# Single swaps in a minibinder against an Arm DNA-binding domain-containing protein

The target is an Arm DNA-binding domain-containing protein from Gammaproteobacteria.

Target sequence: MVSNSSLYLVQMVSIGGIMASMTAKQVAALAKSGEPTRKSDGKGLYFVVPDSGAPYWALRYSGNCGKRKQMTLGQYPGMSLADARSEAEVFKRDLR

Starting binder sequence: SELMMRTRDVIKTSQRFLASLRNFLILDEDARRNGASPEELAKIKKMERKAKNDLEEVKDDIGELLEAIEEMRRRNGGGLPQ

Modelled complex:
Amino acid sequence: MVSNSSLYLVQMVSIGGIMASMTAKQVAALAKSGEPTRKSDGKGLYFVVPDSGAPYWALRYSGNCGKRKQMTLGQYPGMSLADARSEAEVFKRDLR
Amino acid sequence: SELMMRTRDVIKTSQRFLASLRNFLILDEDARRNGASPEELAKIKKMERKAKNDLEEVKDDIGELLEAIEEMRRRNGGGLPQ
């Protein structure tokens, strides 16, 4: 009998794409499903589908004392994936 | 070194979150099999979601580590000139 832990490990490894960023199609699918989630696009950018309300983009970054902080960049679909990536890079550049 | 310490921390955190998700998925399956109430099933599902969200942050951290390692390799002239 295949153990449940073996199946879970295979599924987690098979998720793949630890380094993979999202596509616009993936973002649209997440938004359409409405299921609450928080998906990384890499470099601290996350697409968030909250329990209630509109999907939005969040940026996770390091503060002065090494603590992780988060800010909201904007709502989807008004802010596209490309827009969110651009805004994230502008903010991080201004952060120094 | 600082990069080695970061790597150890990420590995440790990854292992902890993976174990948590595994345990909650097992708990979910057992609860469904035993006819748990909708309220209990929803509570377990919330735990799974939090564990999945924590793993998304680990994926981001691993990505940052891999970029740092690759930058170090570029600075050192590609490592092994062969």
């Amino acid at each position: 009998m295949v153990s449940n832990s073996s199946l879970y490990l295979v599924q987690m490894v098979s998720i793949g794409g630890i380094m993979a960023s999202m596509t616009a199609k993936q973002v649209a699918a997440l938004a359409k499903s409405g299921e609450p989630t928080r998906k990384s696009d890499g470099k601290g950018l996350y697409f968030v589908v909250p329990d209630s309300g509109a999907p939005y983009w969040a940026l996770r970054y390091s503060g002065n004392c090494g603590k992780r902080k988060q800010m909201t960049l904007g709502q989807y679909p008004g802010m596209s994936l490309a827009d969110a990536r651009s805004e994230a890079e502008v903010f991080k550049r201004d952060l120094r | 070194s600082e990069l080695m310490m970061r790597t150890r921390d990420v590995i440790k955190t990854s292992q902890r979150f993976l174990a948590s998700l595994r345990n909650f998925l097992i708990l979910d399956e057992d609860a469904r099999r035993n006819g748990a109430s909708p309220e209990e099933l929803a509570k377990i599902k919330k735990m799974e979601r939090k564990a999945k969200n924590d793993l998304e942050e680990v994926k981001d951290d691993i990505g940052e580590l891999l970029e740092a390692i690759e930058e170090m390799r570029r600075r050192n002239g590609g490592g092994l000139p062969q």

All structures and binding effects described here are computed, and measurements could turn out differently.

## The target-facing stretch of binder helix 2

The first candidate carries K59A in helix 2, where binder Lys59 rests against target Ile18. The swap is predicted to be harmful, and the starting design remains the parent sequence, the best so far and the basis for the next swap. No reliable placement on the target emerges for the alanine variant. The hydrocarbon part of lysine can cover a nonpolar neighbour, and a methyl group is probably too short to do so.

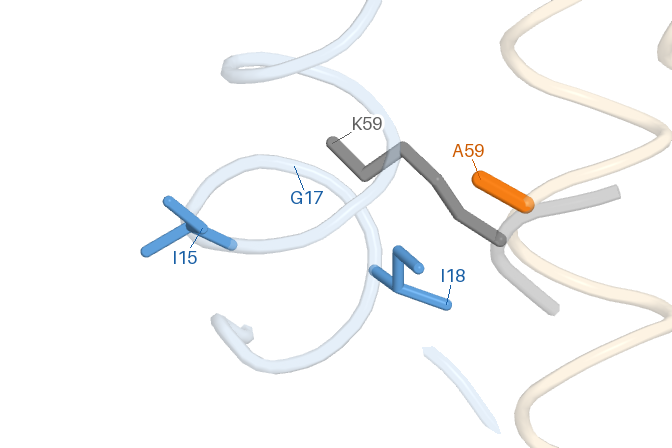
Swap K59A beside target Ile15, Gly17 and Ile18, with the old side chain in gray, the new one in orange and target residues in blue. The close-ups each come from a single predicted structure, whose polar contacts are dashed; the description keeps to bonds found in a majority of the models.

E64Q replaces binder Glu64, which forms a salt bridge with target Arg68, with a neutral amide of similar size. This candidate comes out ahead in the prediction and becomes the parent sequence. Gln64 only grazes target Lys43, Gly44 and Arg68, the binder shifts, and binder Asp60 loses its salt bridge to target Arg60. These contacts do not explain the gain, which may come from the altered seating of the binder.

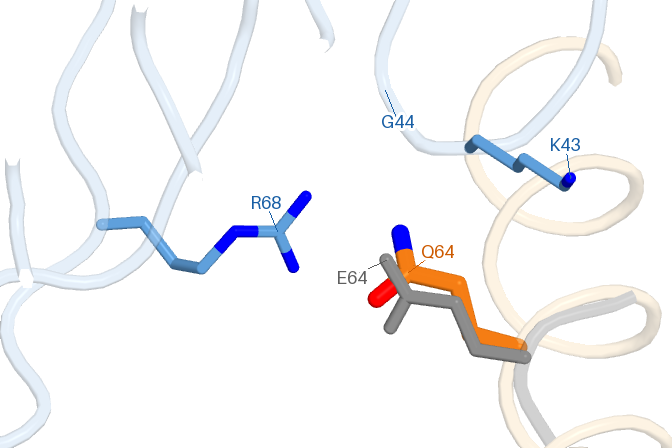
Swap E64Q, shown with target Lys43, Gly44 and Arg68.

Binder Asn53 lies against Arg38, on a target strand, and N53L makes it hydrophobic. The candidate is predicted to bind far worse and is set aside. The modelled complex is too uncertain to assign contacts to Leu53. A plausible reading is that the space beside the arginine suits a compact polar amide better than a bulkier side chain unable to form hydrogen bonds.

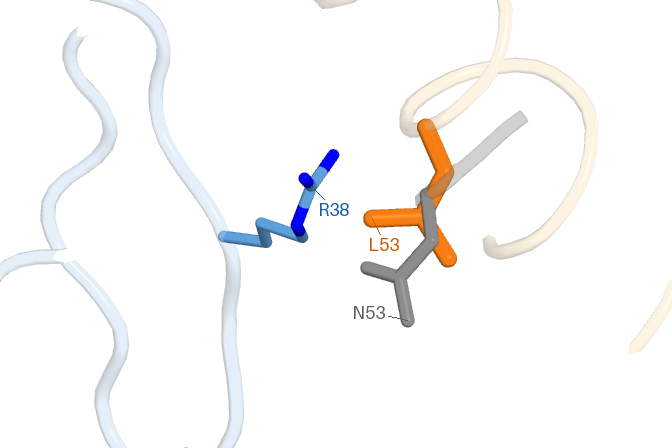
Swap N53L next to target Arg38.

K52R exchanges one positive side chain for another at binder Lys52, which has no consistent partner on the target. The swap is predicted to be harmless but brings no gain, so it is not kept. Although the binder moves, Arg52 finds no lasting contact either, suggesting that this position contributes little to the interface.

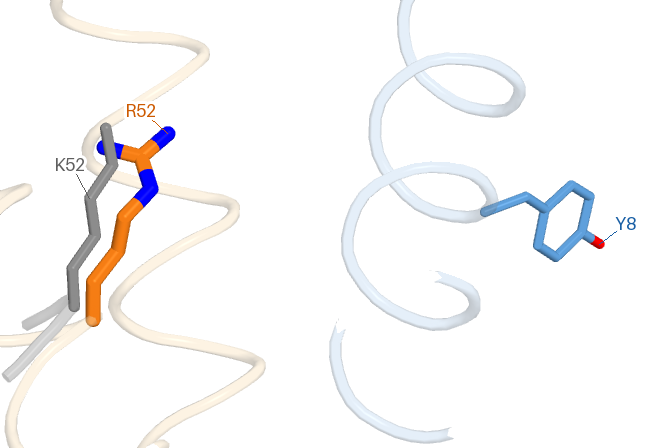
Swap K52R, with target Tyr8 in view.

The next candidate, E56F, puts an aromatic ring in place of binder Glu56. The glutamate lies along target Lys39, pairs with its charge and hydrogen-bonds to the backbone of target Ser40. In the prediction the candidate falls far behind the parent sequence, and its position on the target cannot be trusted. Phenylalanine can supply neither the charge nor the side-chain hydrogen bond, which likely accounts for the loss.

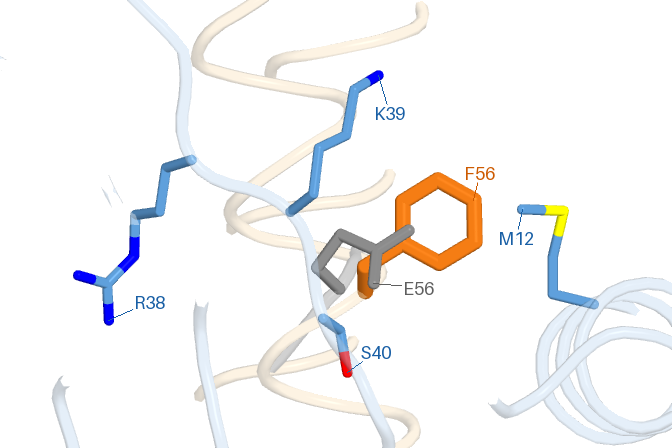
Swap E56F among target Met12, Arg38, Lys39 and Ser40.

In the parent sequence, binder Glu57 sits against target Arg60 and forms a salt bridge with it. E57W, which introduces a large indole ring here, is predicted to diminish binding sharply and is dropped. No dependable arrangement of the two chains results. Both the missing negative charge and the added bulk may contribute.

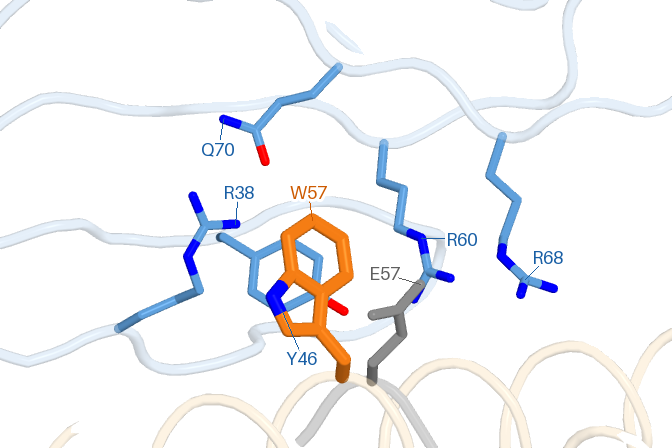
Swap E57W with target Arg38, Tyr46, Arg60, Arg68 and Gln70.

E57D shortens the same binder glutamate, the partner of target Arg60, by one methylene group. This swap is predicted to be helpful and joins E64Q in the parent sequence. Asp57 keeps the packing and salt bridge with target Arg60, and adds a salt bridge to target Arg38 and a hydrogen bond to target Tyr46. Elsewhere, the backbone of binder Asn53 gains a hydrogen bond to target Arg38, while binder Arg49 comes away from target Pro36. The shorter side chain appears to hold its carboxylate where both arginines and the tyrosine can reach it.

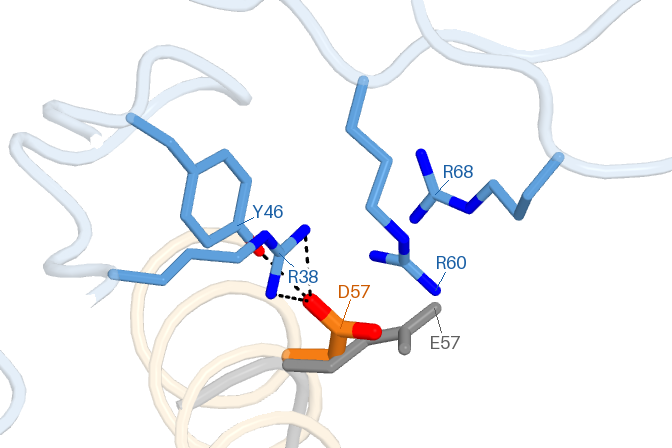
Swap E57D with target Arg38, Tyr46, Arg60 and Arg68.

## Binder helix 1 and the target's N-terminal segment

K12E reverses the charge of binder Lys12, a helix 1 residue with no persistent target contact. Predicted binding is essentially unchanged, and the parent sequence stands. Glu12 is likewise unengaged, so the position is probably too far from the target for its charge to matter much.

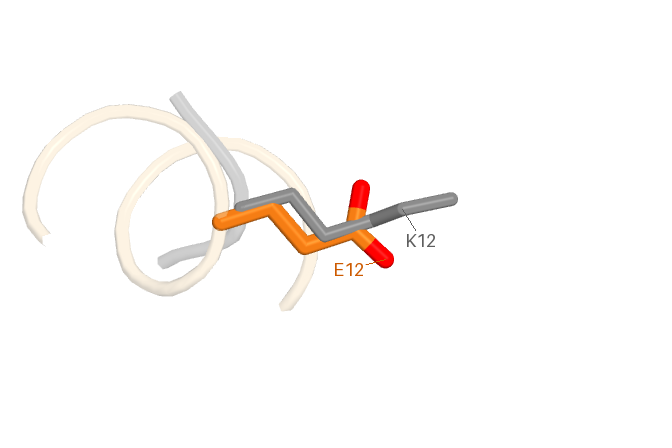
Swap K12E, with the previous binder overlaid on the new placement and no target residue near enough to draw.

K59F returns to binder Lys59 on helix 2, which leans on Ile18 in the target's N-terminal segment. The candidate comes out behind in the prediction and is not retained. Phe59 still meets target Ile18, but the binder shifts and the backbone of its Asn53 loses the hydrogen bond to target Arg38. Taken with K59A, this suggests that a long, flexible side chain, and perhaps its charge, fits here better than a methyl group or a rigid ring.

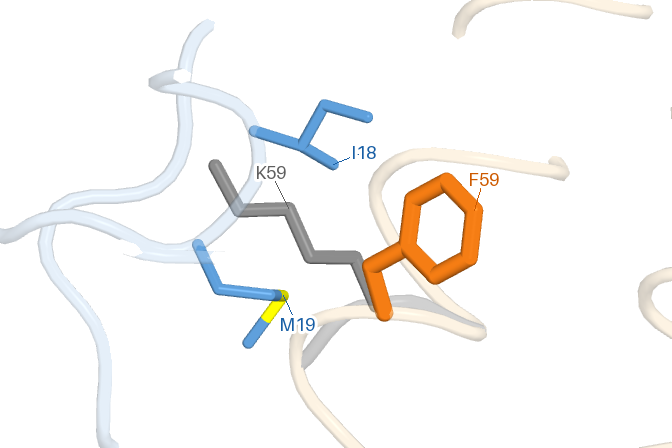
Swap K59F near target Ile18 and Met19, with the previous binder superimposed on the new placement.

On helix 1, binder Leu21 makes a nonpolar contact with target Leu9, and L21Y substitutes a larger, more polar side chain. The prediction puts this candidate about level with the parent sequence, which keeps its leucine. The binder repositions, leaving Tyr21 without a regular partner. The contact between the two leucines therefore seems dispensable.

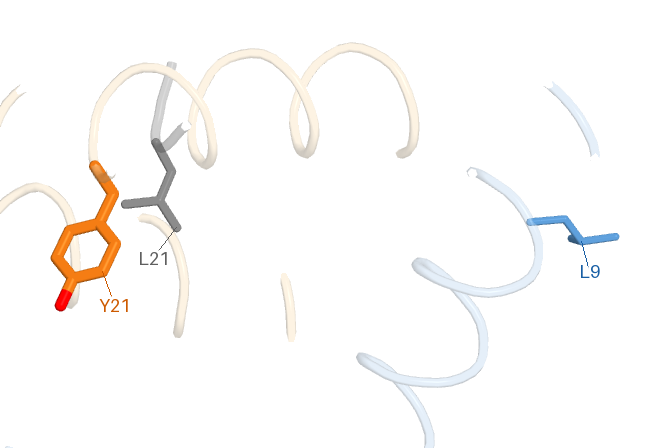
Swap L21Y beside target Leu9.

T13S removes a methyl group from binder Thr13, which has no sustained contact with the target. The swap is predicted to boost binding greatly and is carried forward with E57D and E64Q. Ser13 makes no lasting contact either, but the binder settles differently, bringing binder Arg16 near the like charge of target Arg60. That approach would ordinarily be unfavorable, so the contacts leave the gain unexplained. The smaller side chain may act indirectly, by changing how the helices sit on the target.

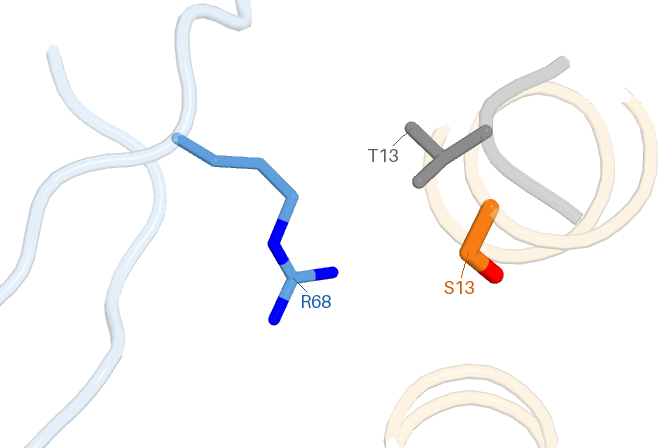
Swap T13S and target Arg68, with the previous binder overlaid on the new placement.

## Around target Pro36, Arg38, Tyr46 and Arg60

D57V places a branched hydrocarbon of similar size at binder Asp57, which bridges target Arg38 and Arg60 and hydrogen-bonds to target Tyr46. The candidate is predicted to bind worse, so aspartate stays. Val57 touches target Tyr46 and Arg60 but makes no polar bonds, and the backbone of binder Asn53 loses its hydrogen bond to target Arg38. Binder Asp9 now meets target Arg68, and binder Asp60 hydrogen-bonds to target Tyr46. These additions apparently cannot make up for the salt bridges.

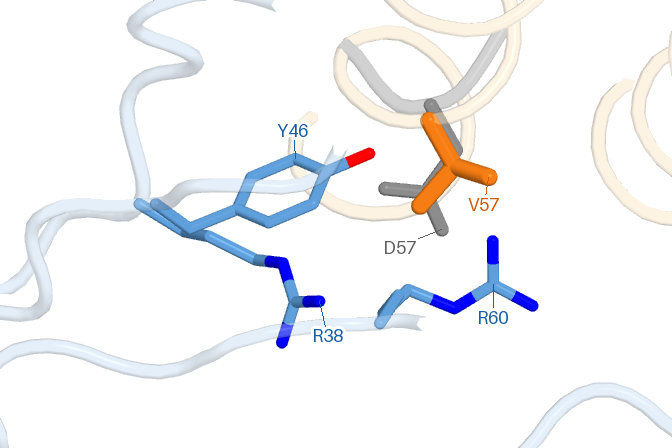
Swap D57V among target Arg38, Tyr46 and Arg60, with the previous binder superimposed on the new placement.

With D57Y, the binder aspartate linking target Arg38, Tyr46 and Arg60 becomes an aromatic residue bearing a hydroxyl. This too is predicted to be harmful and is left out. Tyr57 hydrogen-bonds to target Arg38 and Gln70 and lies against target Arg38, Tyr46 and Arg60. Binder Asp9 and Asp60 gain the same contacts as with valine, and binder Glu56 reaches target Arg38. However, the backbone bond from binder Asn53 is again lost, and binder Asp60 no longer nestles against target Ser40. Broad contact seems a poor substitute for a negative charge between two arginines.

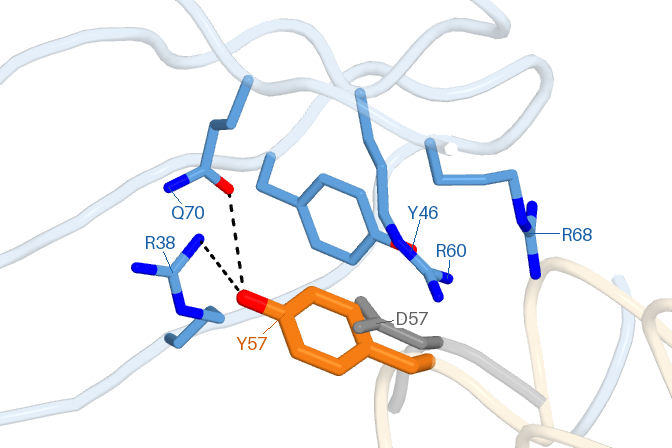
Swap D57Y with target Arg38, Tyr46, Arg60, Arg68 and Gln70.

Binder Arg49 forms a salt bridge with Asp51 in a target loop, and R49M replaces it with an uncharged, flexible side chain. The swap is predicted to make little difference and is not adopted. Met49 only brushes target Pro36. The lost salt bridge may be worth little, as is common for charge pairs exposed to water.

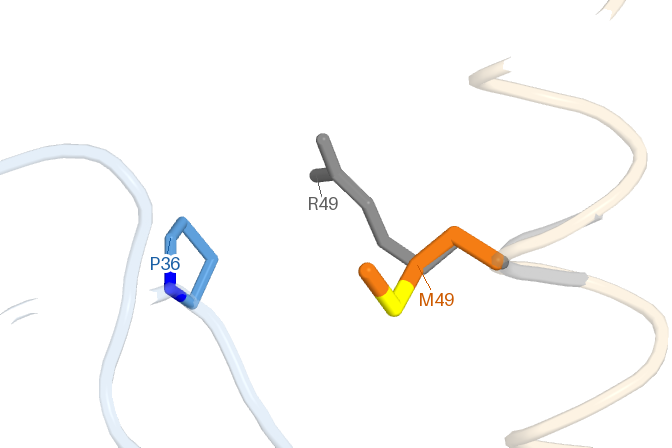
Swap R49M near target Pro36, with the previous binder overlaid on the new placement.

D57L gives position 57 a side chain that branches like aspartate but is nonpolar, in place of the carboxylate held by target Arg38, Tyr46 and Arg60. It comes out far behind in the prediction and is discarded. Leu57 rests on target Tyr46 and Arg60. The surrounding gains and losses match those with valine, except that binder Asp60 also loses its packing against target Ser40. The missing charge is again the likely cause, and leucine may fare worse because it is bulkier than valine and lacks the hydrogen bonds of tyrosine.

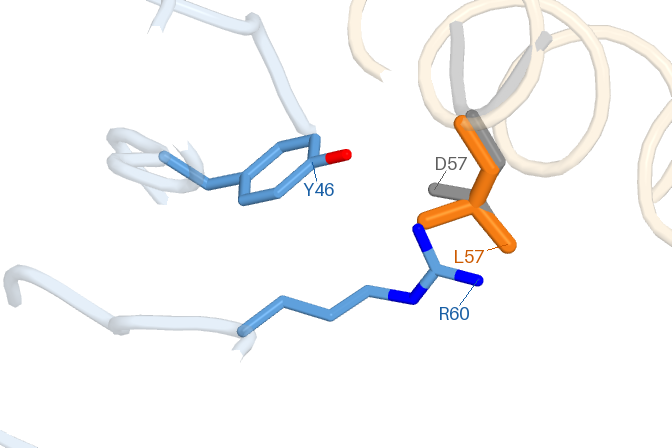
Swap D57L beside target Tyr46 and Arg60.

## The target strands facing binder positions 9 and 56

D9A trims binder Asp9, a helix 1 residue in glancing contact with target Ser62. The swap is predicted to be harmless, with no advantage to earn it a place in the parent sequence. Ala9 skims target Arg68, while target Arg60 gains a hydrogen bond with the backbone of binder Asp57 and a salt bridge with binder Asp60. The acid at position 9 appears unnecessary, and the added contacts do not translate into a predicted gain.

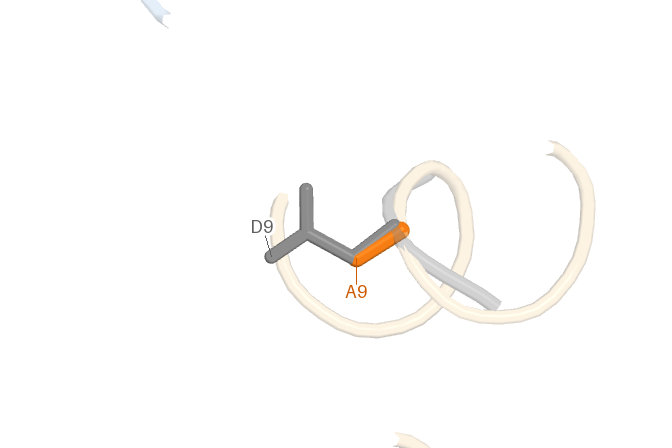
Swap D9A, with the previous binder superimposed on the new placement and no target residue within drawing distance.

E56Y alters binder Glu56, which now fits against target Lys39, Ser40 and Tyr46 and hydrogen-bonds to the Ser40 backbone. Predicted binding is much diminished, and glutamate is retained. Tyr56 still touches target Lys39 and Ser40, and its own backbone hydrogen-bonds to target Tyr46, but the bond to Ser40 is gone. Binder Asp60 loses packing against target Ser40 and Gly42, and binder Gln64 against target Lys43, although binder Lys59 regains contact with target Ile18. Together with E56F, this suggests that an aromatic ring cannot replace a carboxylate bound to the target backbone, and may disturb contacts farther along the helix.

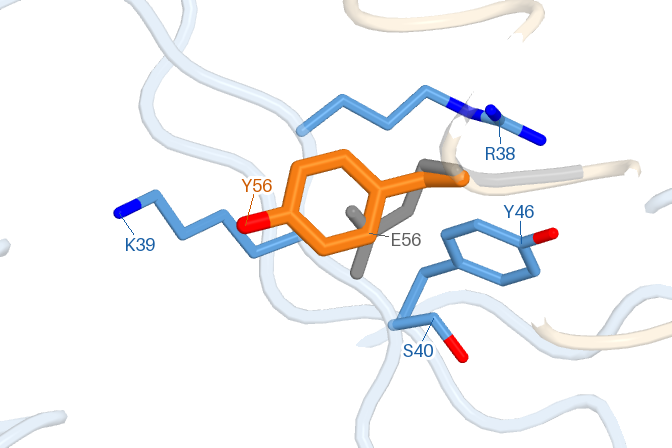
Swap E56Y among target Arg38, Lys39, Ser40 and Tyr46.

## The interface as a whole

The best design in the series combines T13S, E57D and E64Q. It is predicted to bind far better than the starting design, and its interface is modelled with confidence.

Final binder sequence: SELMMRTRDVIKSSQRFLASLRNFLILDEDARRNGASPEELAKIKKMERKAKNDLEDVKDDIGQLLEAIEEMRRRNGGGLPQ

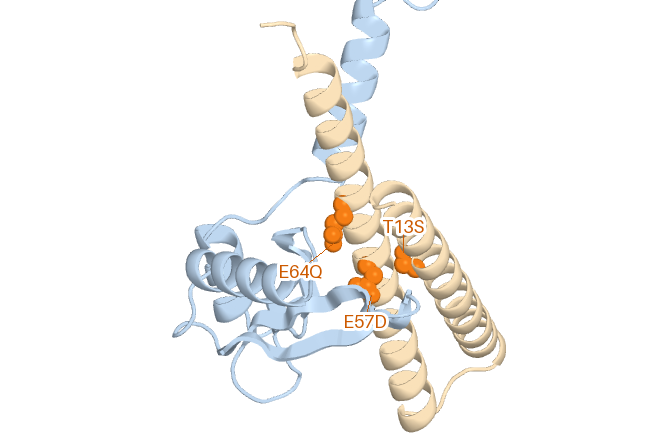
The whole final complex, with the target in pale blue, the binder in pale orange and the side chains changed by T13S, E57D and E64Q as orange spheres.

The predictions favor a binder whose helix 2 presents well-placed carboxylates to the target's basic strands and adjoining loop. Position 57 does best as aspartate, joining target Arg38, Tyr46 and Arg60. Position 56 favors glutamate, which reaches the backbone of target Ser40, and position 53 favors a small polar asparagine beside target Arg38. Lysine is preferred at 59, as are neutral glutamine at 64 and serine at 13, although direct contacts do not fully explain these preferences.

Other binder residues support the modelled interface but are never varied. Asp60 hydrogen-bonds to target Ser40 and the backbone of target Lys43 and Gly44, while binder Asp61 and Glu67 pair with target Arg68 and Lys43, respectively. Binder Ile62 and Leu66 provide nonpolar cover for target Ile18 and Met19.

Binder positions 9, 12, 21, 49 and 52 each tolerate the one swap tried. The predictions favor avoiding aromatic rings at 56, aliphatic or aromatic replacements for the acid at 57, leucine at 53, and alanine or phenylalanine at 59.